# Shaping a nanobody against 5-hydroxyisourate hydrolase

The target is 5-hydroxyisourate hydrolase, an enzyme in the breakdown of uric acid. The site covered here spans several strands and their neighboring loops, where exposed leucines lie among histidines, threonines, an arginine and a tyrosine.

Target sequence: MSGATTSGATTSHLTTHVLDTATGTPAVGVEVVLERVGTPTPVATGTTDADGRVTRLGPDVLEPGTYLLRFATGAWYAASDTPTIFPEVCVTLTLDDPARHYHVPLLLSPFAYSTYRGS

Starting nanobody (VHH): QVQLQESGGGLVQAGGSLRLSCTTSGFTDDDELMSWFRQAPGEEREFVGAIIWAIGFIDYADSVKGRFTISRDNAKNTFYLQMNSLKTEDTAVYYCARFSLSYSSSGKKVWGQGTQVTVSS

Predicted complex (target, then binder):
């Protein structure tokens, strides 16, 4: 074991977690994009893992501002031939406290979703 | 190490009621999804319902809506499934499960051992 940067020592300022509420299980393989409002280039992209999480979505500290968190829910449901009214779920967030971590879960079903600031 | 233990299963007549309990080894302040699943012989496990205590989220499978109610008693570290108006098709082994929604990596899904519910006509 080297003394180099330890794995898992840092987490991104923003994290997310997608749960398939129709089955009560993690939503695996959802593409996620983080954008800052007013800029055309995404801050980060990721894909939910086996636990439904994106392990790193952007830098350790985000510049204060308004962000869009975009979930490619239509493509995800299309893979299982599941109809949905959500080709995308997009959550607008104010991220303005560099001392606080922001965890933003998405509770997803084909015709409803919920999101909240988690812990 | 988190452990789950179901109890309250048994034999009941159609139209009757039964309450299942799921005792956890501890309550945390983390976001947790607590779920009930069931499995009939030769079938895959089927979602029954779930609760996220921290935010008051509750959801049920269509087949049980209006008949089953999920609740939690923090003082007893116990998660309940109240089953009313039972039908023979509700016969199954019922499992509780716990899944952490917090950003920490503590959140492996944990299953209980299961409790048998048999609904006779």
């Amino acid at each position: 074991m080297s003394g180099a940067t330890t794995s898992g020592a840092t987490t991104s300022h923003l994290t997310t977690h997608v749960l398939d509420t129709a089955t009560g299980t993690p939503a695996v393989g959802v593409e996620v994009v983080l954008e800052r409002v007013g800029t055309p280039t995404p801050v980060a992209t990721g894909t939910t893992d086996a636990d439904g999480r994106v392990t790193r979505l952007g830098p350790d500290v985000l510049e204060p501002g308004t962000y869009l968190l975009r979930f490619a829910t239509g493509a995800w449901y299309a893979a299982s031939d599941t109809p949905t009214i959500f080709p995308e779920v997009c959550v607008t967030l104010t991220l303005d406290d560099p001392a606080r971590h922001y965890h933003v879960p998405l509770l997803l079903s084909p015709f409803a979703y919920s999101t909240y600031r988690g812990s | 190490q988190v452990q789950l233990q179901e109890s309250g299963g048994g034999l009941v007549q159609a139209g009757g009621s039964l309450r299942l309990s799921c005792t956890t080894s501890g309550f945390t302040d983390d976001d947790e999804l607590m779920s009930w699943f069931r499995q009939a012989p030769g079938e895959e496990r089927e979602f029954v319902g779930a609760i996220i205590w921290a935010i008051g989220f509750i959801d049920y499978a269509d087949s049980v809506k209006g008949r089953f109610t999920i609740s939690r008693d923090n003082a007893k570290n116990t998660f309940y499934l109240q089953m009313n108006s039972l039908k023979t098709e509700d016969t199954a082994v019922y499992y509780c499960a716990r899944f952490s929604l917090s950003y920490s990596s503590s959140g492996k899904k944990v299953w209980g051992q299961g409790t048998q519910v048999t609904v006779s006509s």

Residues are numbered sequentially along each chain, not by an antibody scheme. Every structure and binding outcome below comes from prediction, and none from measurement. Each variant is built on the best design so far, called the reference, and compared with it.

## CDR2 and the flanks of CDR3

The first variant is F57D/S100T. In the binder's CDR2, F57 rests against target T21 and L107, while S100 in CDR3 hydrogen-bonds through its backbone to target R53. The pair is computed to be unfavorable, and no reliable pose emerges. Placing a charged aspartate beside a leucine is a plausible cost, though the threonine may contribute too.

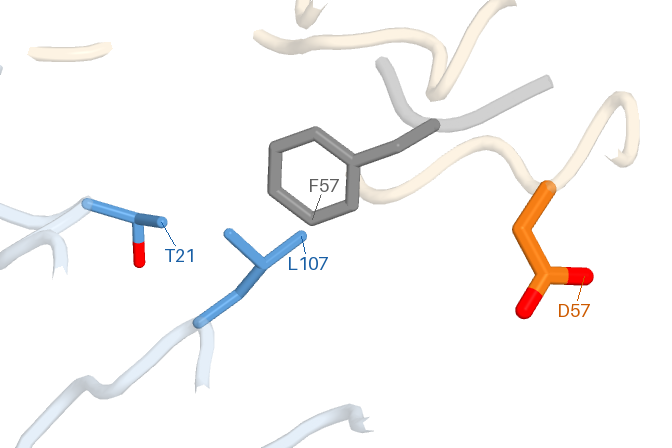
F57D beside target T21 and L107, with the old side chain in gray, the new one in orange and target residues in blue. These views use one predicted model apiece and draw its polar contacts as dashes; only those that persist from model to model count as bonds in the text.

I55Q/K109L changes an isoleucine that touches target Y116 and a lysine that hydrogen-bonds to the backbone of target G24. This variant is also computed to be unfavorable, with its placement uncertain. Glutamine may be a poorer partner for the tyrosine ring, and a leucine side chain cannot donate a hydrogen bond, but the two effects are not separated.

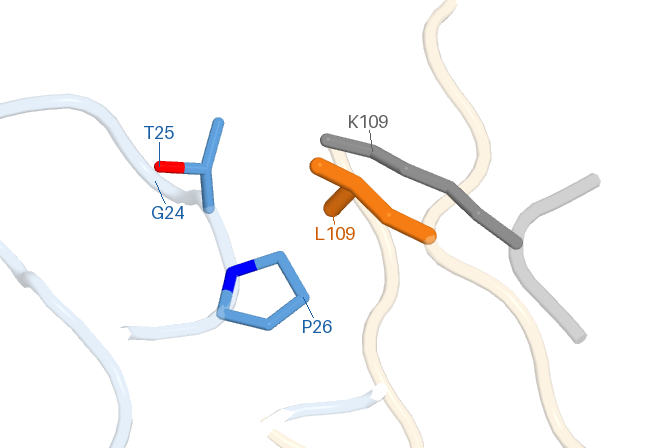
K109L with target G24, T25 and P26.

S102Y replaces a CDR3 serine whose backbone bonds to target R53. On its own, the mutation is computed to be unfavorable. The model cannot place the binder with confidence. Tyrosine has the same backbone atoms to offer, so its ring may be disturbing how the loop settles.

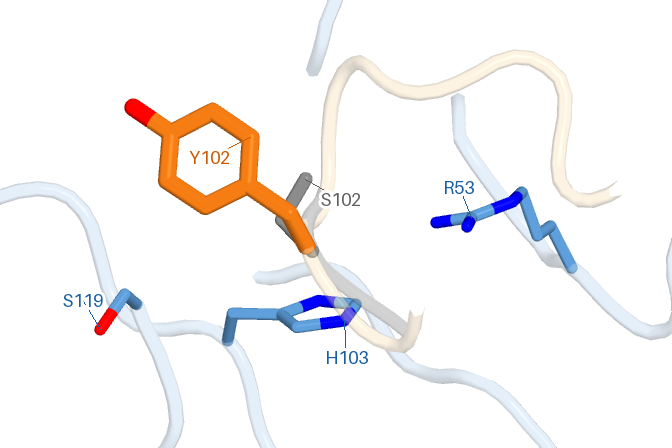
S102Y near target R53, H103 and S119.

In I52L/K109M, the CDR2 isoleucine lying against target L107 changes along with the lysine bonded to target G24. The result is computed to be favorable, and this variant becomes the reference. Binder L52 now meets target Y116, and M109 lies against target T25. Elsewhere, binder D31 leaves target Y116 for a hydrogen bond to S119, and binder L33 loses touch with target G24. The new nonpolar contacts may outweigh the lysine's lost bond, although neither mutation can be credited alone.

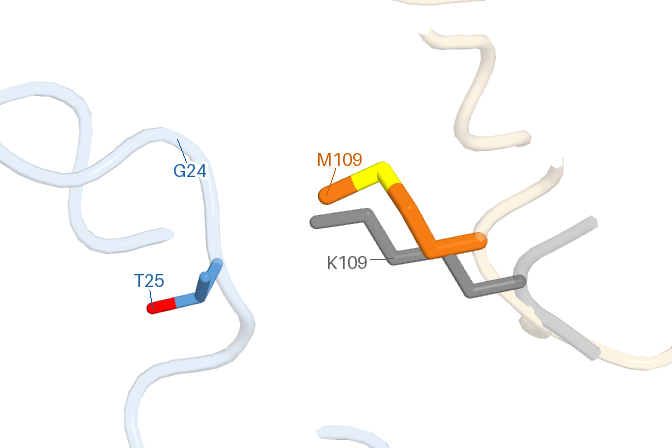
K109M alongside target G24 and T25.

I55F/S102D alters the isoleucine next to target Y116 and the serine bonded to target R53. Together they are computed to be unfavorable, leaving no dependable pose to inspect. An aromatic ring near a tyrosine and an acid near an arginine sound complementary, but the serine's bond comes from its backbone, so an aspartate there need not point toward the arginine.

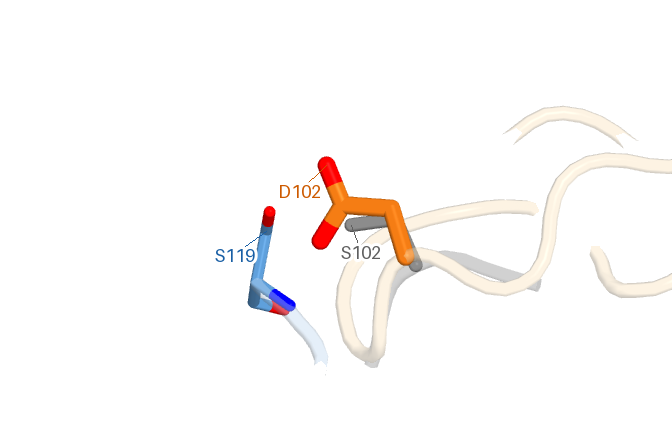
S102D and target S119.

L33M/I55E replaces the CDR1 leucine touching target L19 and, again, the isoleucine at target Y116. This combination is computed to be strongly unfavorable. Its binding geometry is unresolved, but glutamate would be costly to bury against an aromatic ring, and flexible methionine may fit less snugly than leucine.

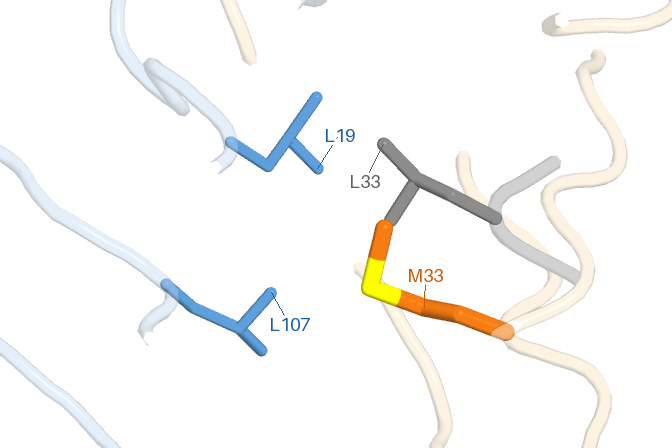
L33M with target L19 and L107.

## Along CDR3, near the target's arginine

S105T/S106K changes two CDR3 serines: S105 hydrogen-bonds to target R53, and S106 only grazes target D51. The variant is computed to be about neutral, so the reference stays. T105 bonds to the arginine through its backbone, and K106 remains at the fringe of the aspartate. The opposite charges apparently never form a useful salt bridge.

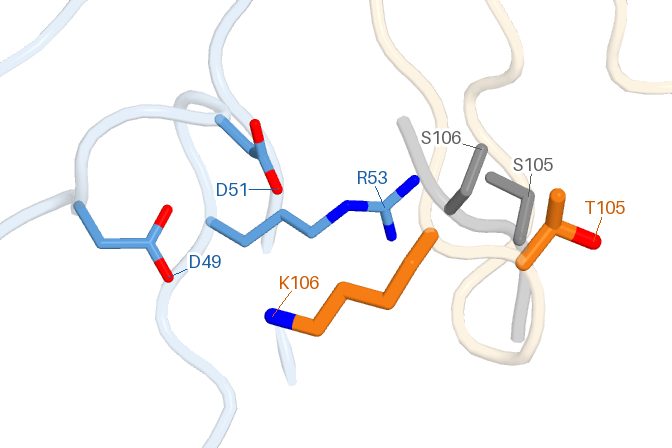
S105T/S106K near target D49, D51 and R53.

F99L/S105D pairs another change at that arginine-bonded serine with replacement of a phenylalanine that spans target H17, L19 and P26. The computed outcome is essentially unchanged, and neither mutation is kept. L99 retains only the proline contact, D105 makes a backbone bond to target R53, and binder D31 regains its bond to target Y116. The aromatic ring may be dispensable, unless the other changes are masking its loss.

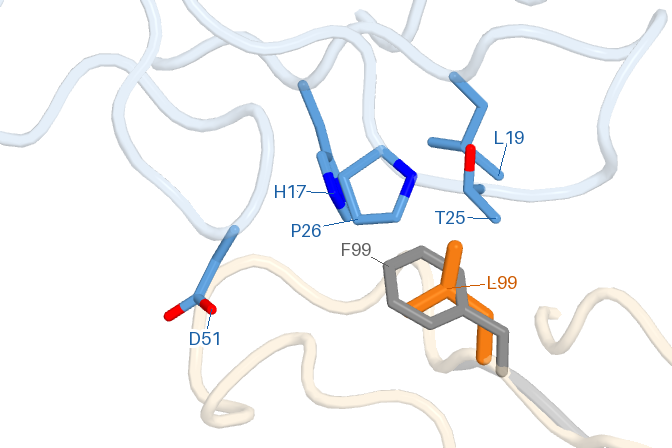
F99L among target H17, L19, T25, P26 and D51.

L52Y/S102Y puts tyrosines in place of the leucine at target Y116 and the serine bonded to target R53. The pair is computed to be highly unfavorable and yields no trustworthy pose. S102Y has already been a liability alone, and a larger side chain at binder position 52 may add crowding.

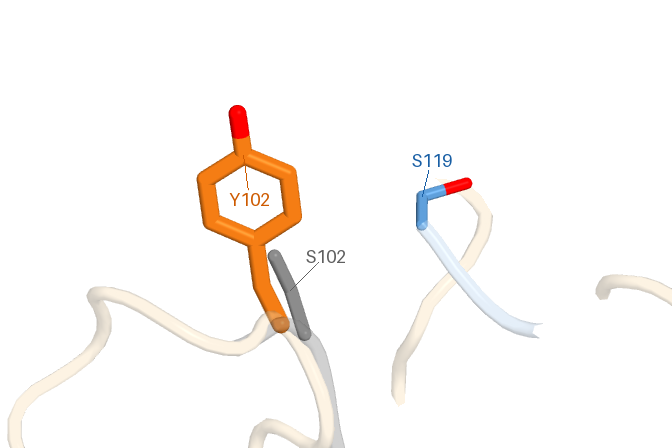
S102Y beside target S119.

L101W/S102E changes the same serine and its neighbor L101, which contacts target H17 and makes a backbone bond to target H103. Here too the outcome is computed to be strongly unfavorable. With no settled pose, the cause is a guess: tryptophan may be too bulky for the space by the histidines, or glutamate may disrupt the loop.

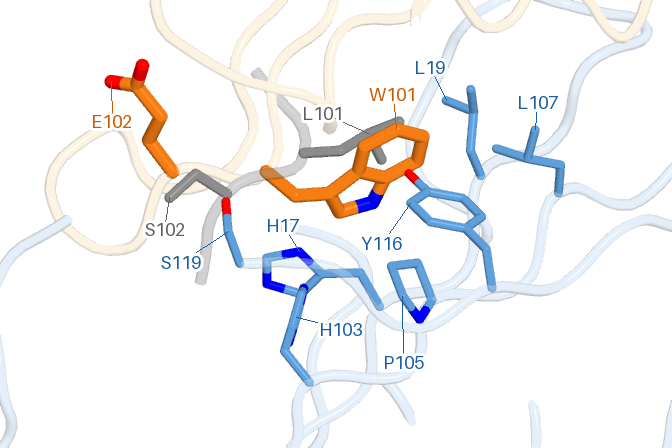
L101W/S102E with target H17, L19, H103, P105, L107, Y116 and S119.

## The patch around target L19

L33Y/A54V enlarges the leucine touching target L19 and a CDR2 alanine that has no consistent target contact. This variant is computed to be favorable, and both mutations join the reference. Y33 keeps the leucine contact and extends to target T21, while V54 just brushes target Y116. Binder D31 adds a bond to the backbone of target S119, and framework F47 loses contact with target A22. The tyrosine's broader coverage is a reasonable explanation, but the valine may share the credit.

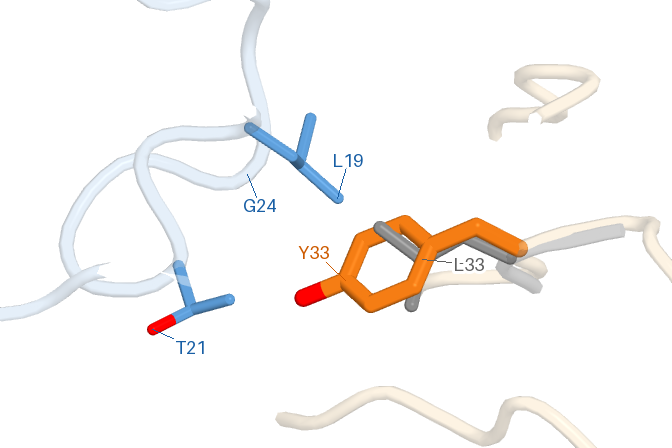
L33Y beside target L19, T21 and G24.

L101V/G107R shortens the binder leucine at target H17 and H103, and replaces a binder glycine that skims target D51 and R53. The effect is computed to be sharply unfavorable. V101 preserves both the H17 contact and the backbone bond to H103, while R107 finds no steady partner, so the contacts do little to explain the drop. The loop may need glycine's flexibility, the new arginine may be repelled by target R53, or valine may fill the space less well.

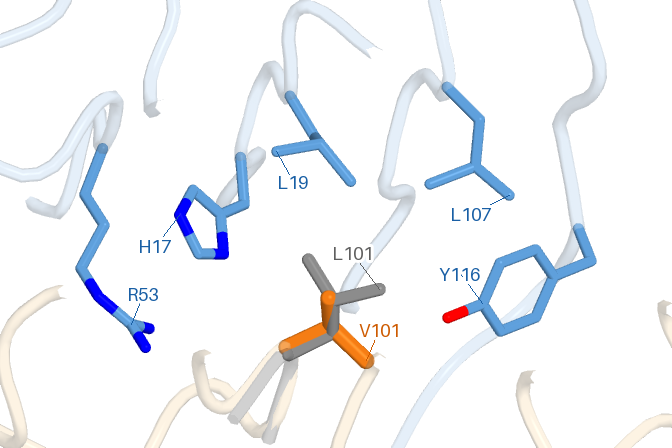
L101V with target H17, L19, R53, L107 and Y116.

F99I returns to the phenylalanine lying across target H17, L19 and P26. This single mutation is computed to be strongly favorable and is carried forward. I99 gives up the histidine, keeps the leucine and proline, and adds target T25. Isoleucine branches close to the backbone, which may suit this surface better than a flat ring does. Leucine brought no such gain earlier, hinting that shape matters, though it came with S105D and in a different reference.

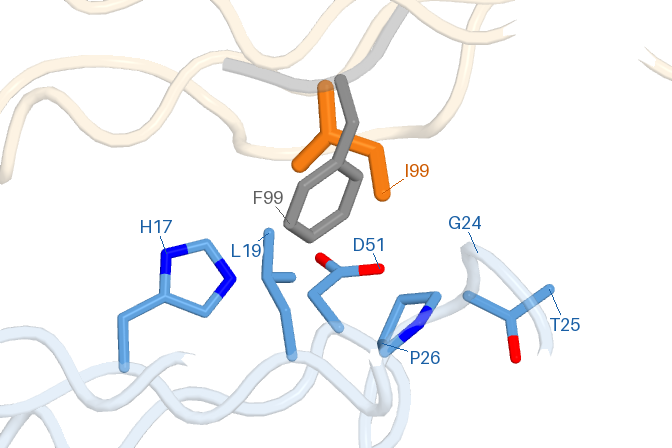
F99I among target H17, L19, G24, T25, P26 and D51.

## The target's C-terminal end

Y103F removes the hydroxyl from a binder tyrosine that nestles against target H101, H103 and S119 and shares a backbone-to-backbone bond with that serine. The mutation is computed to be unfavorable. F103 keeps all of these contacts, so they do not explain the result. The hydroxyl may simply suit these polar surroundings better than a bare ring.

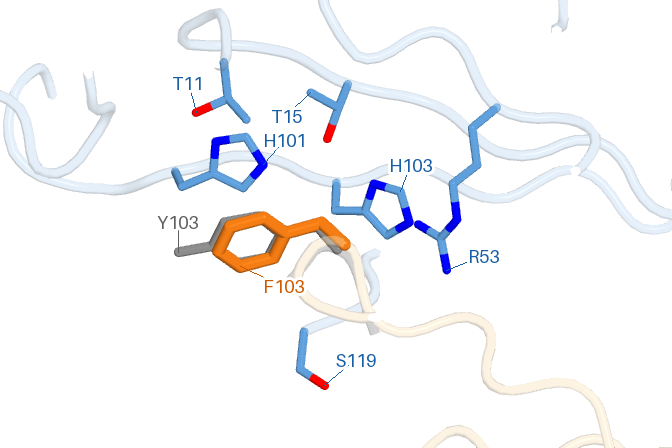
Y103F with target T11, T15, R53, H101, H103 and S119.

D31E lengthens the CDR1 aspartate that hydrogen-bonds to target Y116 and S119. It is computed to make little difference, and aspartate stays. E31 bonds to the serine's side chain and backbone and rests against it, but loses the tyrosine, while binder S106 gains a backbone bond to target R53. These gains and losses seem to cancel.

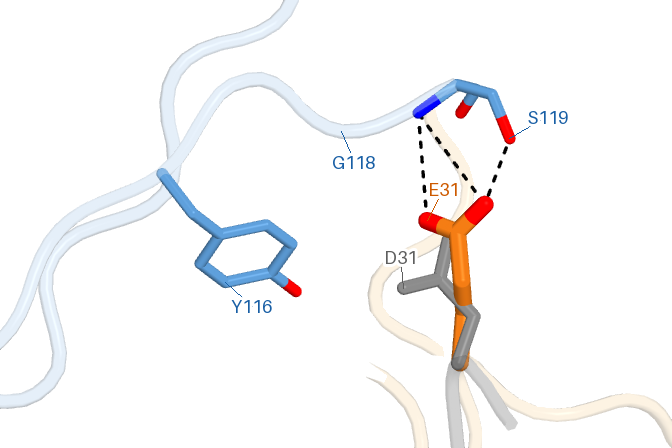
D31E near target Y116, G118 and S119.

## The strand face and target Y116

F57R/S102R introduces arginines at the phenylalanine touching target T21 and L107 and at the serine bonded to target R53. The pair is computed to be roughly neutral and is not adopted. R57 keeps the ring's contacts and adds hydrogen bonds to target T21 and S114, while R102 preserves the backbone bond. In the framework, F37 shifts from target T23 to T25, and F47 regains target A22. Arginine's long hydrocarbon stem can probably stand in for the ring. Its tolerance at position 102 also suggests that size alone does not explain the earlier results there.

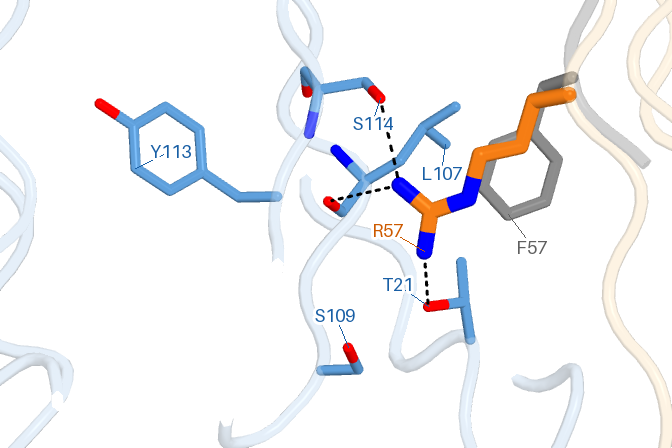
F57R with target T21, L107, S109, Y113 and S114.

L101H/G107R changes the binder leucine that now touches target H17 and L19 and bonds to H103, along with the glycine at the edge of target D51 and R53. This variant is computed to be strongly unfavorable, and its pose is uncertain. A polar histidine may be a poor substitute for leucine, but G107R is shared with the earlier valine variant and could account for both results.

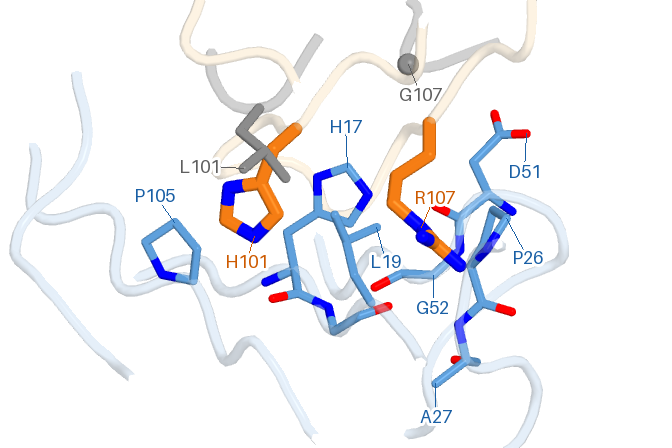
L101H/G107R laid onto the reference's pose, with nearby target residues including H17, L19, P26 and D51.

I55L moves the branch point of the side chain resting against target Y116. The swap is computed to be unfavorable. L55 still reaches the tyrosine, so the contacts offer no clear reason, though isoleucine's shape may fit the ring or support CDR2 better.

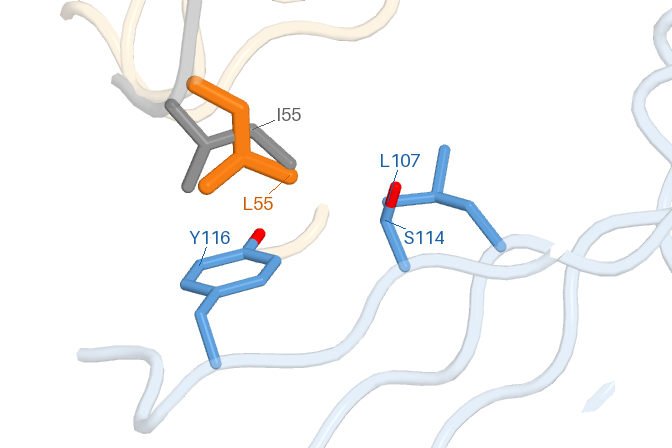
I55L near target L107, S114 and Y116.

## The whole interface

The best design carries L33Y/I52L/A54V/F99I/K109M. It is computed to be far more favorable than the start, and its interface is predicted with confidence.

Final sequence: QVQLQESGGGLVQAGGSLRLSCTTSGFTDDDEYMSWFRQAPGEEREFVGAILWVIGFIDYADSVKGRFTISRDNAKNTFYLQMNSLKTEDTAVYYCARISLSYSSSGKMVWGQGTQVTVSS

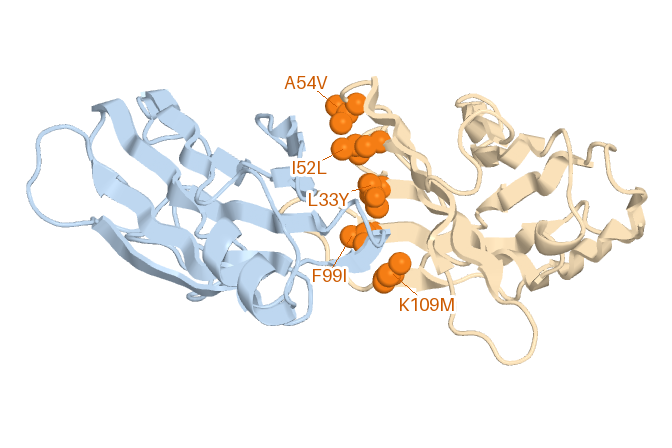
The final complex, with the target in pale blue, the binder in pale orange and side chains that differ from the start as orange spheres.

The predictions favor closely fitted, largely nonpolar coverage of the target from L19 to P26. Isoleucine at binder position 99 has the clearest support, as the only gain traced to a single mutation. Y33, M109 and framework F37 and F47 complete that patch. Around target Y116, the favored design groups aliphatic L52, V54 and I55, with isoleucine preferred over leucine at 55. The evidence for Y33, L52, V54 and M109 comes only from paired mutations. Binder position 57 appears to need a side chain that can lie across target T21 and L107, as phenylalanine and arginine both do.

On the polar side, the predictions favor an acid at binder position 31 to bond with target S119, and tyrosine over phenylalanine at 103. The backbone of binder residues 100 to 102 bonds to target R53 and H103, and keeping S100, L101, S102 and nearby G107 is the best-supported choice.

Tyrosine at binder position 102 is predicted to weaken binding. With less certainty, because the mutations came in pairs, the predictions also argue against acids at 55, 57 or 102, other replacements of I55 or L101, and arginine at 107.